An antibody Fv against a saurian protein-tyrosine-phosphatase

The starting design is an antibody Fv that sits across a helix of its target, a protein-tyrosine-phosphatase from Sauria (possibly just one domain of it), and reaches into the neighbouring loops. Nothing here has been measured: all structures and outcomes come from computational prediction.

Target: KSTGEKEENVKKNRYKDILPFDHSRVKLTLKTPPQDSDYINANFIKGVHGPKAYVATQGPLANTVIDFWRMIWEYNVAVSTYLKPKTGCFLIS

Starting design: VH: QVQLQQSRAELARPGASVKMSCKASGYISSSSKAQWVKQRPGQALEWIGYIKMDDGFLKNNQKFKDKATLTADKSSSTAYMQLSSLTSDDSAVYYCARMEILGQYWGQGTTLTVSS VL: DIVLTQSPAILSVTPGDSVSLSCRASQSVLQILHWYQQRSHESPRLLITYASRLASGIPSRFSGNGSGTDFTLNINSVETEDFGMYFCQQFLFLPWTFGGGTKLEIK

The predicted pose of the binder on its target:
Amino acid sequence: KSTGEKEENVKKNRYKDILPFDHSRVKLTLKTPPQDSDYINANFIKGVHGPKAYVATQGPLANTVIDFWRMIWEYNVAVSTYLKPKTGCFLIS
Amino acid sequence: QVQLQQSRAELARPGASVKMSCKASGYISSSSKAQWVKQRPGQALEWIGYIKMDDGFLKNNQKFKDKATLTADKSSSTAYMQLSSLTSDDSAVYYCARMEILGQYWGQGTTLTVSS
Amino acid sequence: DIVLTQSPAILSVTPGDSVSLSCRASQSVLQILHWYQQRSHESPRLLITYASRLASGIPSRFSGNGSGTDFTLNINSVETEDFGMYFCQQFLFLPWTFGGGTKLEIK
């Protein structure tokens, strides 16, 4: 059972069947009480310049926007948005 | 509780450089970012860039790439911005803001006047 | 650069009126948008974070909504202290950008 399927994480997914792969999921470590979970629906994607060249992630929900910003902060992400309106997925670097 | 104190107003001549400071008192996260913003009289705010206090990671607005240099001293919780090659277009109020994930703190602004 | 277009440029109201201020982005910025108040000769004051979250110490008569490209700041029952400038800021795409502002003035 993947991390995204755990009861505490179900509401953090825009679509119940579009979940991060556990082996490459982005883990949040910067705590912002009450936000101390490591879960976000996002994966690192390797590229020409390294194993964490991009982040693939869903469009944040009202209840996950702080976690999205935790990811940006923690990993110094330079946002380069590739919007997929139907699925809400983003490719950011 | 957190307060930002910016350095005093500056009067400068064209071609000179000035260095402004923005010191935080009170507790603020070491991962906070200090952003700098320009505002000419009656104009909208213009983003200059930010610097992350803990590691010095920064991003600049390309418009200010050769104008503004951002630095940070995390031991004193002070961010700095140096403006170089001043012209009258640089006359403005400059604000700093320290940003955390859930909040922001703004300084009082530093007025720069560049007179010919 | 992302352009944030605020409308109207000037909004004239009587204390007690309820108003809505618009901020429209040239492309989606998700909910990564803040609203600020700036009174004459003061620094900006954070009102709304992430499109809809009330900032600490801000009266509940302020609220925000929107996502993507269209955002609204609502002031329910304007008080005399609310007159001044209002700006939106997006911070998803670099460079971060501000809207041109809406002046809220007494009618």

Numbering is sequential along each chain, not by an antibody scheme. On the target's helix, W69 is surrounded by light I32, Y50, F91 and W96, while W73 meets heavy S31, K33, M99 and I101. Heavy L102 rests on target I66. Out in the target's loops, heavy F57 meets N76, light L92 and F93 cover V79, and light L30 reaches P60. Each mutant is compared with the parent sequence, meaning the best design so far.

Light S28P, placed in the parent sequence, leaves predicted binding about where it was. The CDR-L1 serine has no lasting contact with the target, and proline only grazes target K84. Serine stays.

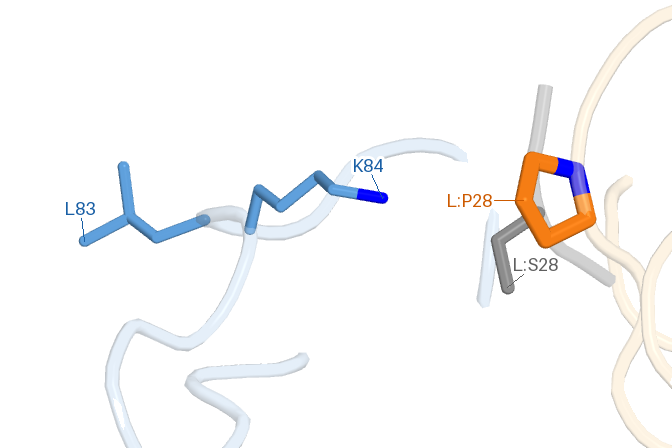
Light S28P near target L83 and K84, with the old side chain gray, the new one orange and target residues blue. In every panel, a dashed line is a polar contact in that particular model; the discussion ignores those that don't recur across predictions.

For heavy K52R, predicted affinity is flat. The CDR-H2 lysine brushes target W73, E74 and N76, whereas arginine hydrogen-bonds to the backbone of W73 and E74. The new bonds may only repay the cost of taking a charged group out of water, and lysine is kept.

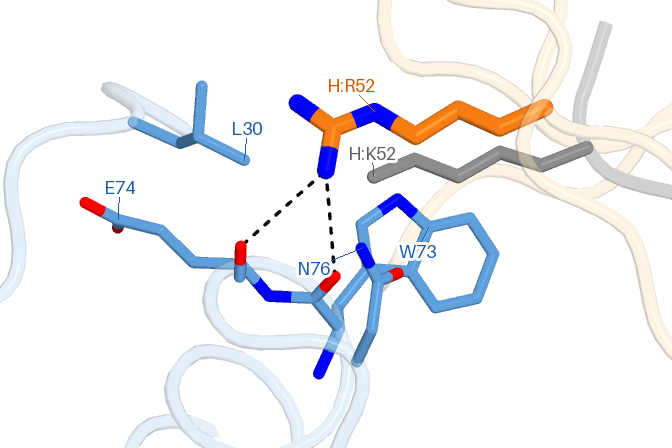
Heavy K52R with target L30, W73, E74 and N76.

Once light L30F is introduced, the modelled interaction strengthens. Leucine lies against target P60 and F68; phenylalanine leaves F68 and spreads over G59, P60, P85 and F90. A compact ring plausibly suits this proline-rich patch better than a branched chain. Elsewhere, heavy D55 gains a hydrogen bond to target N76, and light Q31 and F93 reach target A62 and L83, respectively. This mutant becomes the parent sequence.

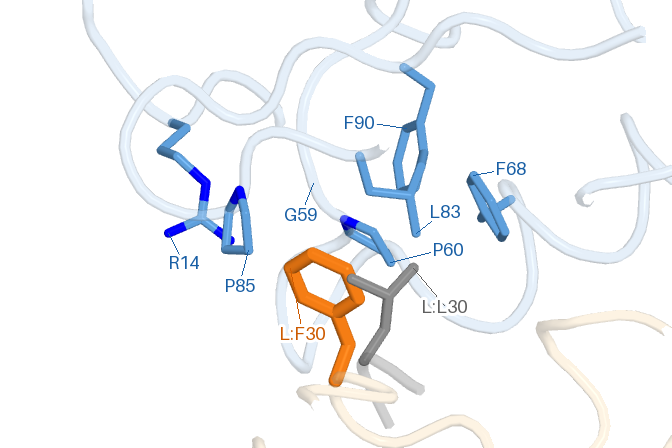
Light L30F with target G59, P60, F68, P85 and F90.

The heavy D54N mutant is judged equivalent to the parent sequence in predicted binding. Neither side chain engages the target, so removing this CDR-H2 charge appears to matter little. Aspartate remains.

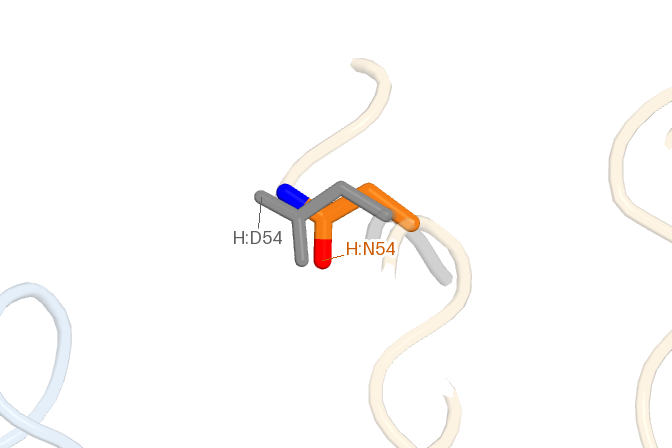
Heavy D54N, with no target residue close enough to draw.

Altering the binder by heavy I28T keeps its computed grip much as it was. This CDR-H1 position stays clear of the target with either residue. Light F93 loses target L83 at no evident cost, and the mutation is not adopted.

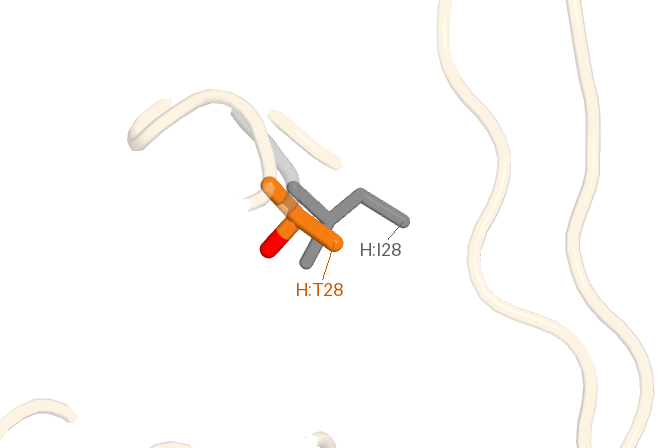
Heavy I28T, with no target residue in drawing range.

Relative to the parent sequence, heavy M99Y with light I32V and R53Y is predicted to bind worse. Heavy Y99 still meets target W73, but shortening light I32 drops target V65 and F68, leaving only W69. Light R53 lay against target I66, whereas its replacement just skims A62. Thinner coverage of the helix is a likely cause, though no single mutation can be blamed. All are dropped.

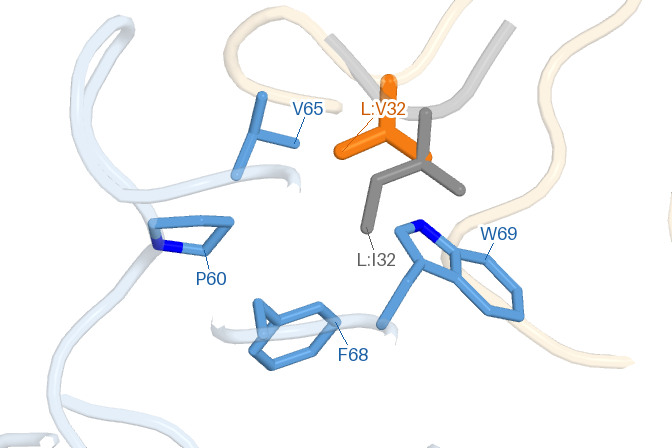
Light I32V with target P60, V65, F68 and W69.

Heavy A34S produces no clear shift in predicted binding. Neither alanine nor serine contacts the target from this CDR-H1 position. Heavy I101 slips off target L30, apparently without harm, and the parent sequence stands.

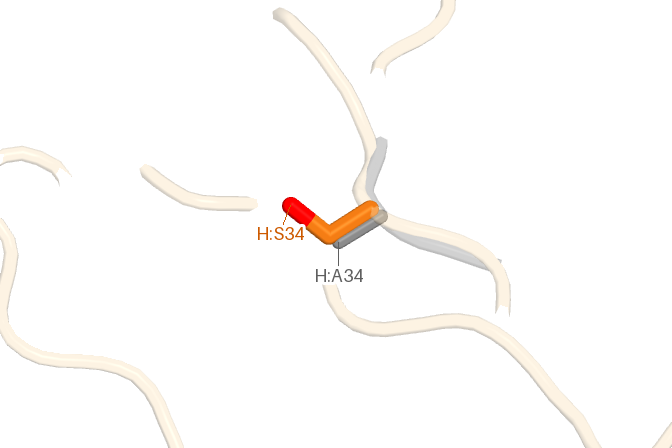
Heavy A34S, with no target residue near enough to show.

With heavy K33M, D55N and G103T together, predicted affinity goes up. Methionine lies against target W73 as lysine did, but brings no charge to the indole, which may explain the gain. Heavy N55 gives up the aspartate's hydrogen bond to target N76, and position 103 remains out of contact. Heavy K52 settles onto target W73 and light Q31 onto V65, while light I32 loses W69. The credit cannot be divided, and all three mutations enter the parent sequence.

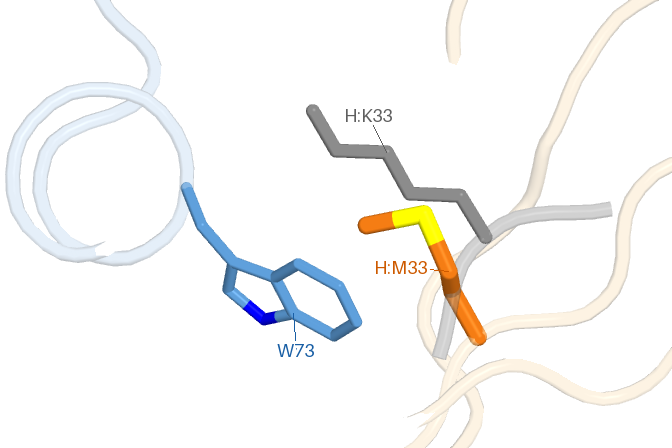
Heavy K33M with target W73.

After light F30Y is introduced, the modelled interaction persists essentially unaltered. Tyrosine keeps target G59 and P60 but loses P85. The hydroxyl seems to add nothing, so phenylalanine is retained.

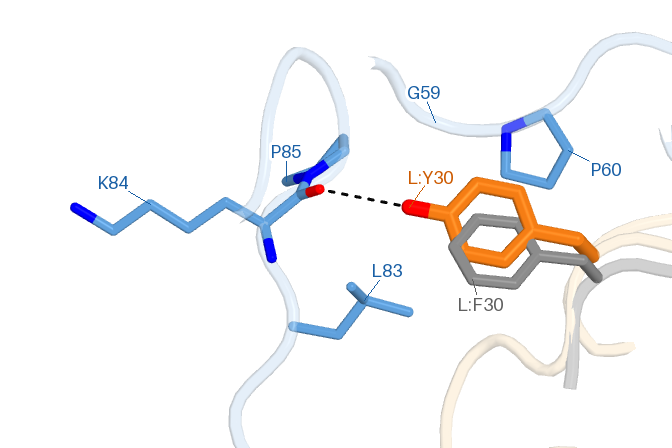
Light F30Y with target G59, P60 and P85.

The mutant carrying heavy S32D, light F30V and light F91V is judged far worse in predicted binding. Heavy position 32 only grazes target W73, before and after. Light V30 keeps target P60 but loses G59 and P85, and light V91 meets W69 with a much smaller surface. Light Q31 also leaves target V65, and light F93 leaves S80 and T81. Removing two rings probably costs more than the new contacts of heavy I101 and light L94 return, although the added charge could contribute. The set is discarded.

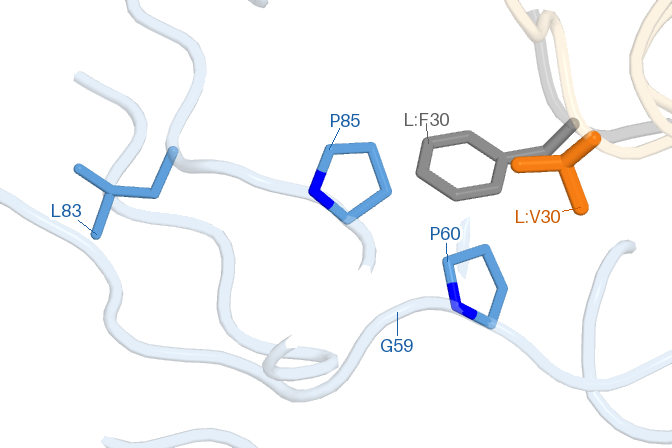
Light F30V with target G59, P60, L83 and P85.

Heavy S31V, heavy L102G and light F30W together loosen the computed grip. Heavy V31 sits more firmly on target L30 and W73 than serine does. Light W30 trades target P85 for Q58, F68, G88 and F90, and heavy K59 gains a hydrogen bond to target S93. However, glycine abandons target I66, and heavy I101 moves from W73 toward I66 and W69. A weakened CDR-H3 may outweigh the additions, and none is kept.

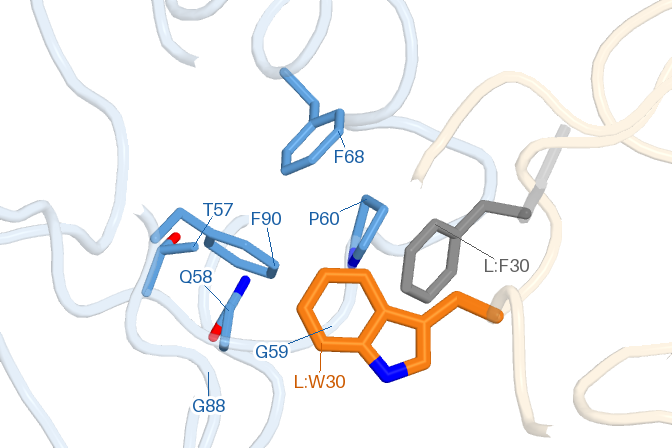
Light F30W with target Q58, G59, P60, F68, G88 and F90.

Against the parent sequence, heavy I101Y with light F30I and Y50V is expected to bind far worse. Heavy Y101 keeps the isoleucine's partners and adds target I66 and W69, including a backbone hydrogen bond. Light I30 falls back to target P60 and F68, and light V50 loses the tyrosine's hold on V65 and I66. Heavy K52 also loses its hydrogen bonds to target W73 and N76. Crowding by the larger residue and gaps left by the smaller ones could both be responsible. The parent sequence is unchanged.

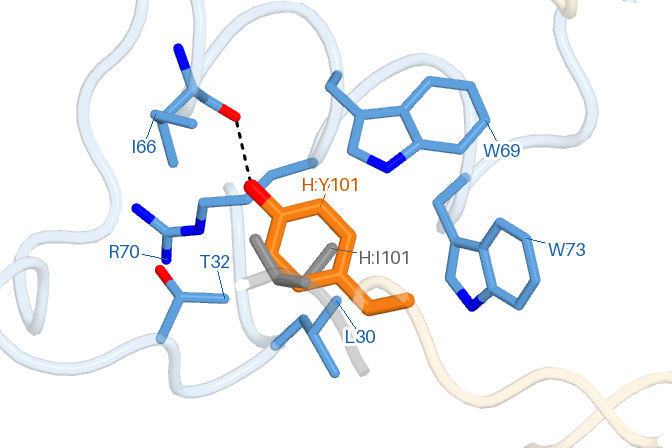
Heavy I101Y with target L30, T32, I66, W69, R70 and W73.

Heavy S31G, heavy L102P and light L92T, placed in the parent sequence, shift predicted binding very unfavorably. Glycine merely brushes target W73, proline loses the leucine's contact with I66, and threonine hardly reaches V79. Two nonpolar contacts thus fade, and proline may also distort CDR-H3. Gains elsewhere, including a hydrogen bond from light R53 to the backbone of target A62, do not compensate. These mutations are left out.

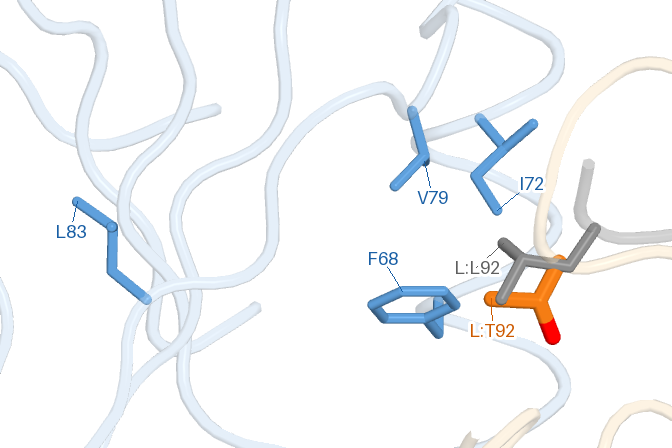
Light L92T with target F68, I72, V79 and L83.

For heavy S31Y with light F91Y and L92I, predicted affinity is down. Heavy Y31 rests on target L30 and W73, light Y91 keeps W69, and light I92 adds P60, F68 and F90 to V79. Meanwhile, heavy I101 gains target I66 but loses L30, R70 and W73. The bulkier residue at heavy 31 may be displacing it, since valine there also coincided with its leaving W73. Nothing is carried forward.

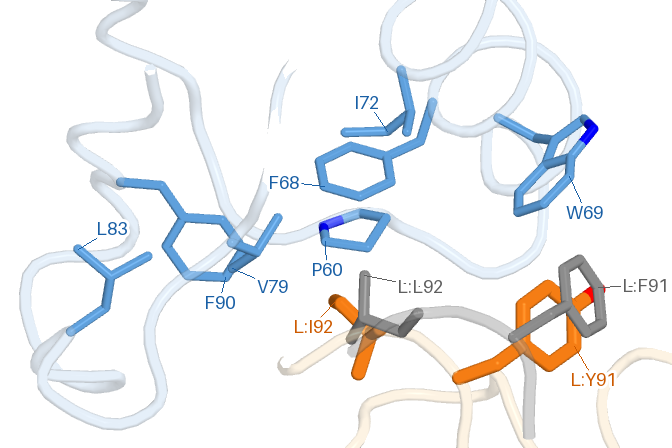
Light L92I and F91Y with target P60, F68, W69, V79 and F90.

When heavy I101L, light L92I and light W96Y are introduced, the modelled interaction weakens. Heavy L101 exchanges target L30 for I66 and W69. Light I92 leaves target V79 for P60, F68 and F90, and light Y96 offers W69 a smaller ring. With about as much gained as lost, the contacts do not explain the decline. The parent sequence stays.

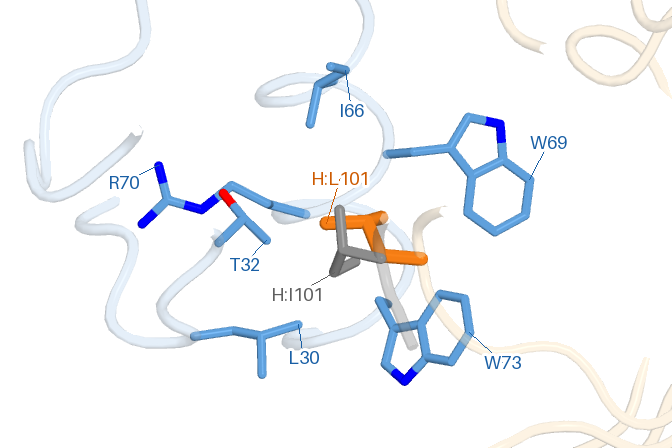
Heavy I101L with target L30, T32, I66, W69, R70 and W73.

The light F30P mutant is judged about equal to the parent sequence in predicted binding. Proline keeps target P60 and exchanges G59 and P85 for L83. Aromaticity therefore seems dispensable here, perhaps because proline's small ring fits the patch or stiffens CDR-L1. Phenylalanine stays.

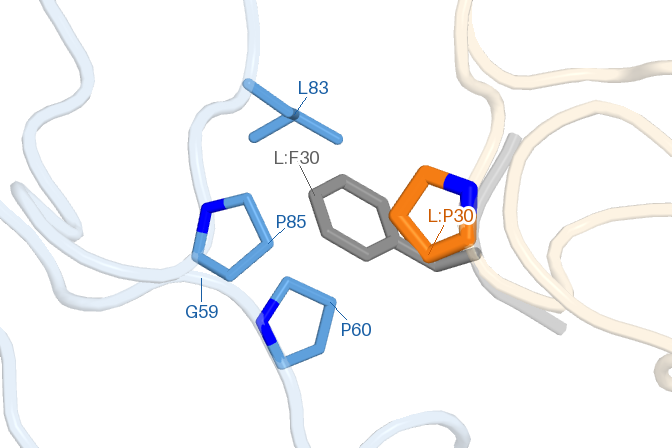
Light F30P with target G59, P60, L83 and P85.

The best design overall carries light L30F and heavy K33M, D55N and G103T. It is predicted to bind far better than the starting design, with moderate confidence in the modelled interface.

Final design: VH: QVQLQQSRAELARPGASVKMSCKASGYISSSSMAQWVKQRPGQALEWIGYIKMDNGFLKNNQKFKDKATLTADKSSSTAYMQLSSLTSDDSAVYYCARMEILTQYWGQGTTLTVSS VL: DIVLTQSPAILSVTPGDSVSLSCRASQSVFQILHWYQQRSHESPRLLITYASRLASGIPSRFSGNGSGTDFTLNINSVETEDFGMYFCQQFLFLPWTFGGGTKLEIK

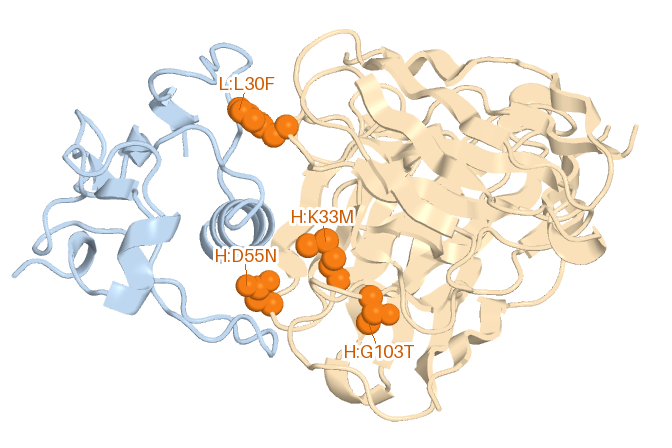
The whole final complex, with the target pale blue, the binder pale orange and side chains that differ from the start as orange spheres.

For this target, the predictions favor broad nonpolar coverage of the helix. Target W69 takes the aromatics light Y50, F91 and W96, while target W73 takes the aliphatics heavy M33 and I101, with heavy K52 hydrogen-bonding to its backbone and to N76. Heavy L102 covers target I66, light I32 covers V65 and F68, and light L92 and F93 hold the loop at V79. Support for most of these choices comes from combined mutations, so individual requirements remain inferences. The clearest single preference is at light 30, beside target P60, where phenylalanine improves on leucine and tyrosine or proline does about as well as phenylalanine.

The predictions argue against shrinking the side chains that cover the helix, pulling heavy I101 off target W73, or adding bulk just to gain contacts. They show no benefit from the substitutions tried at light 28 or heavy 28, 34 and 54, which lie at or beyond the edge of the interface.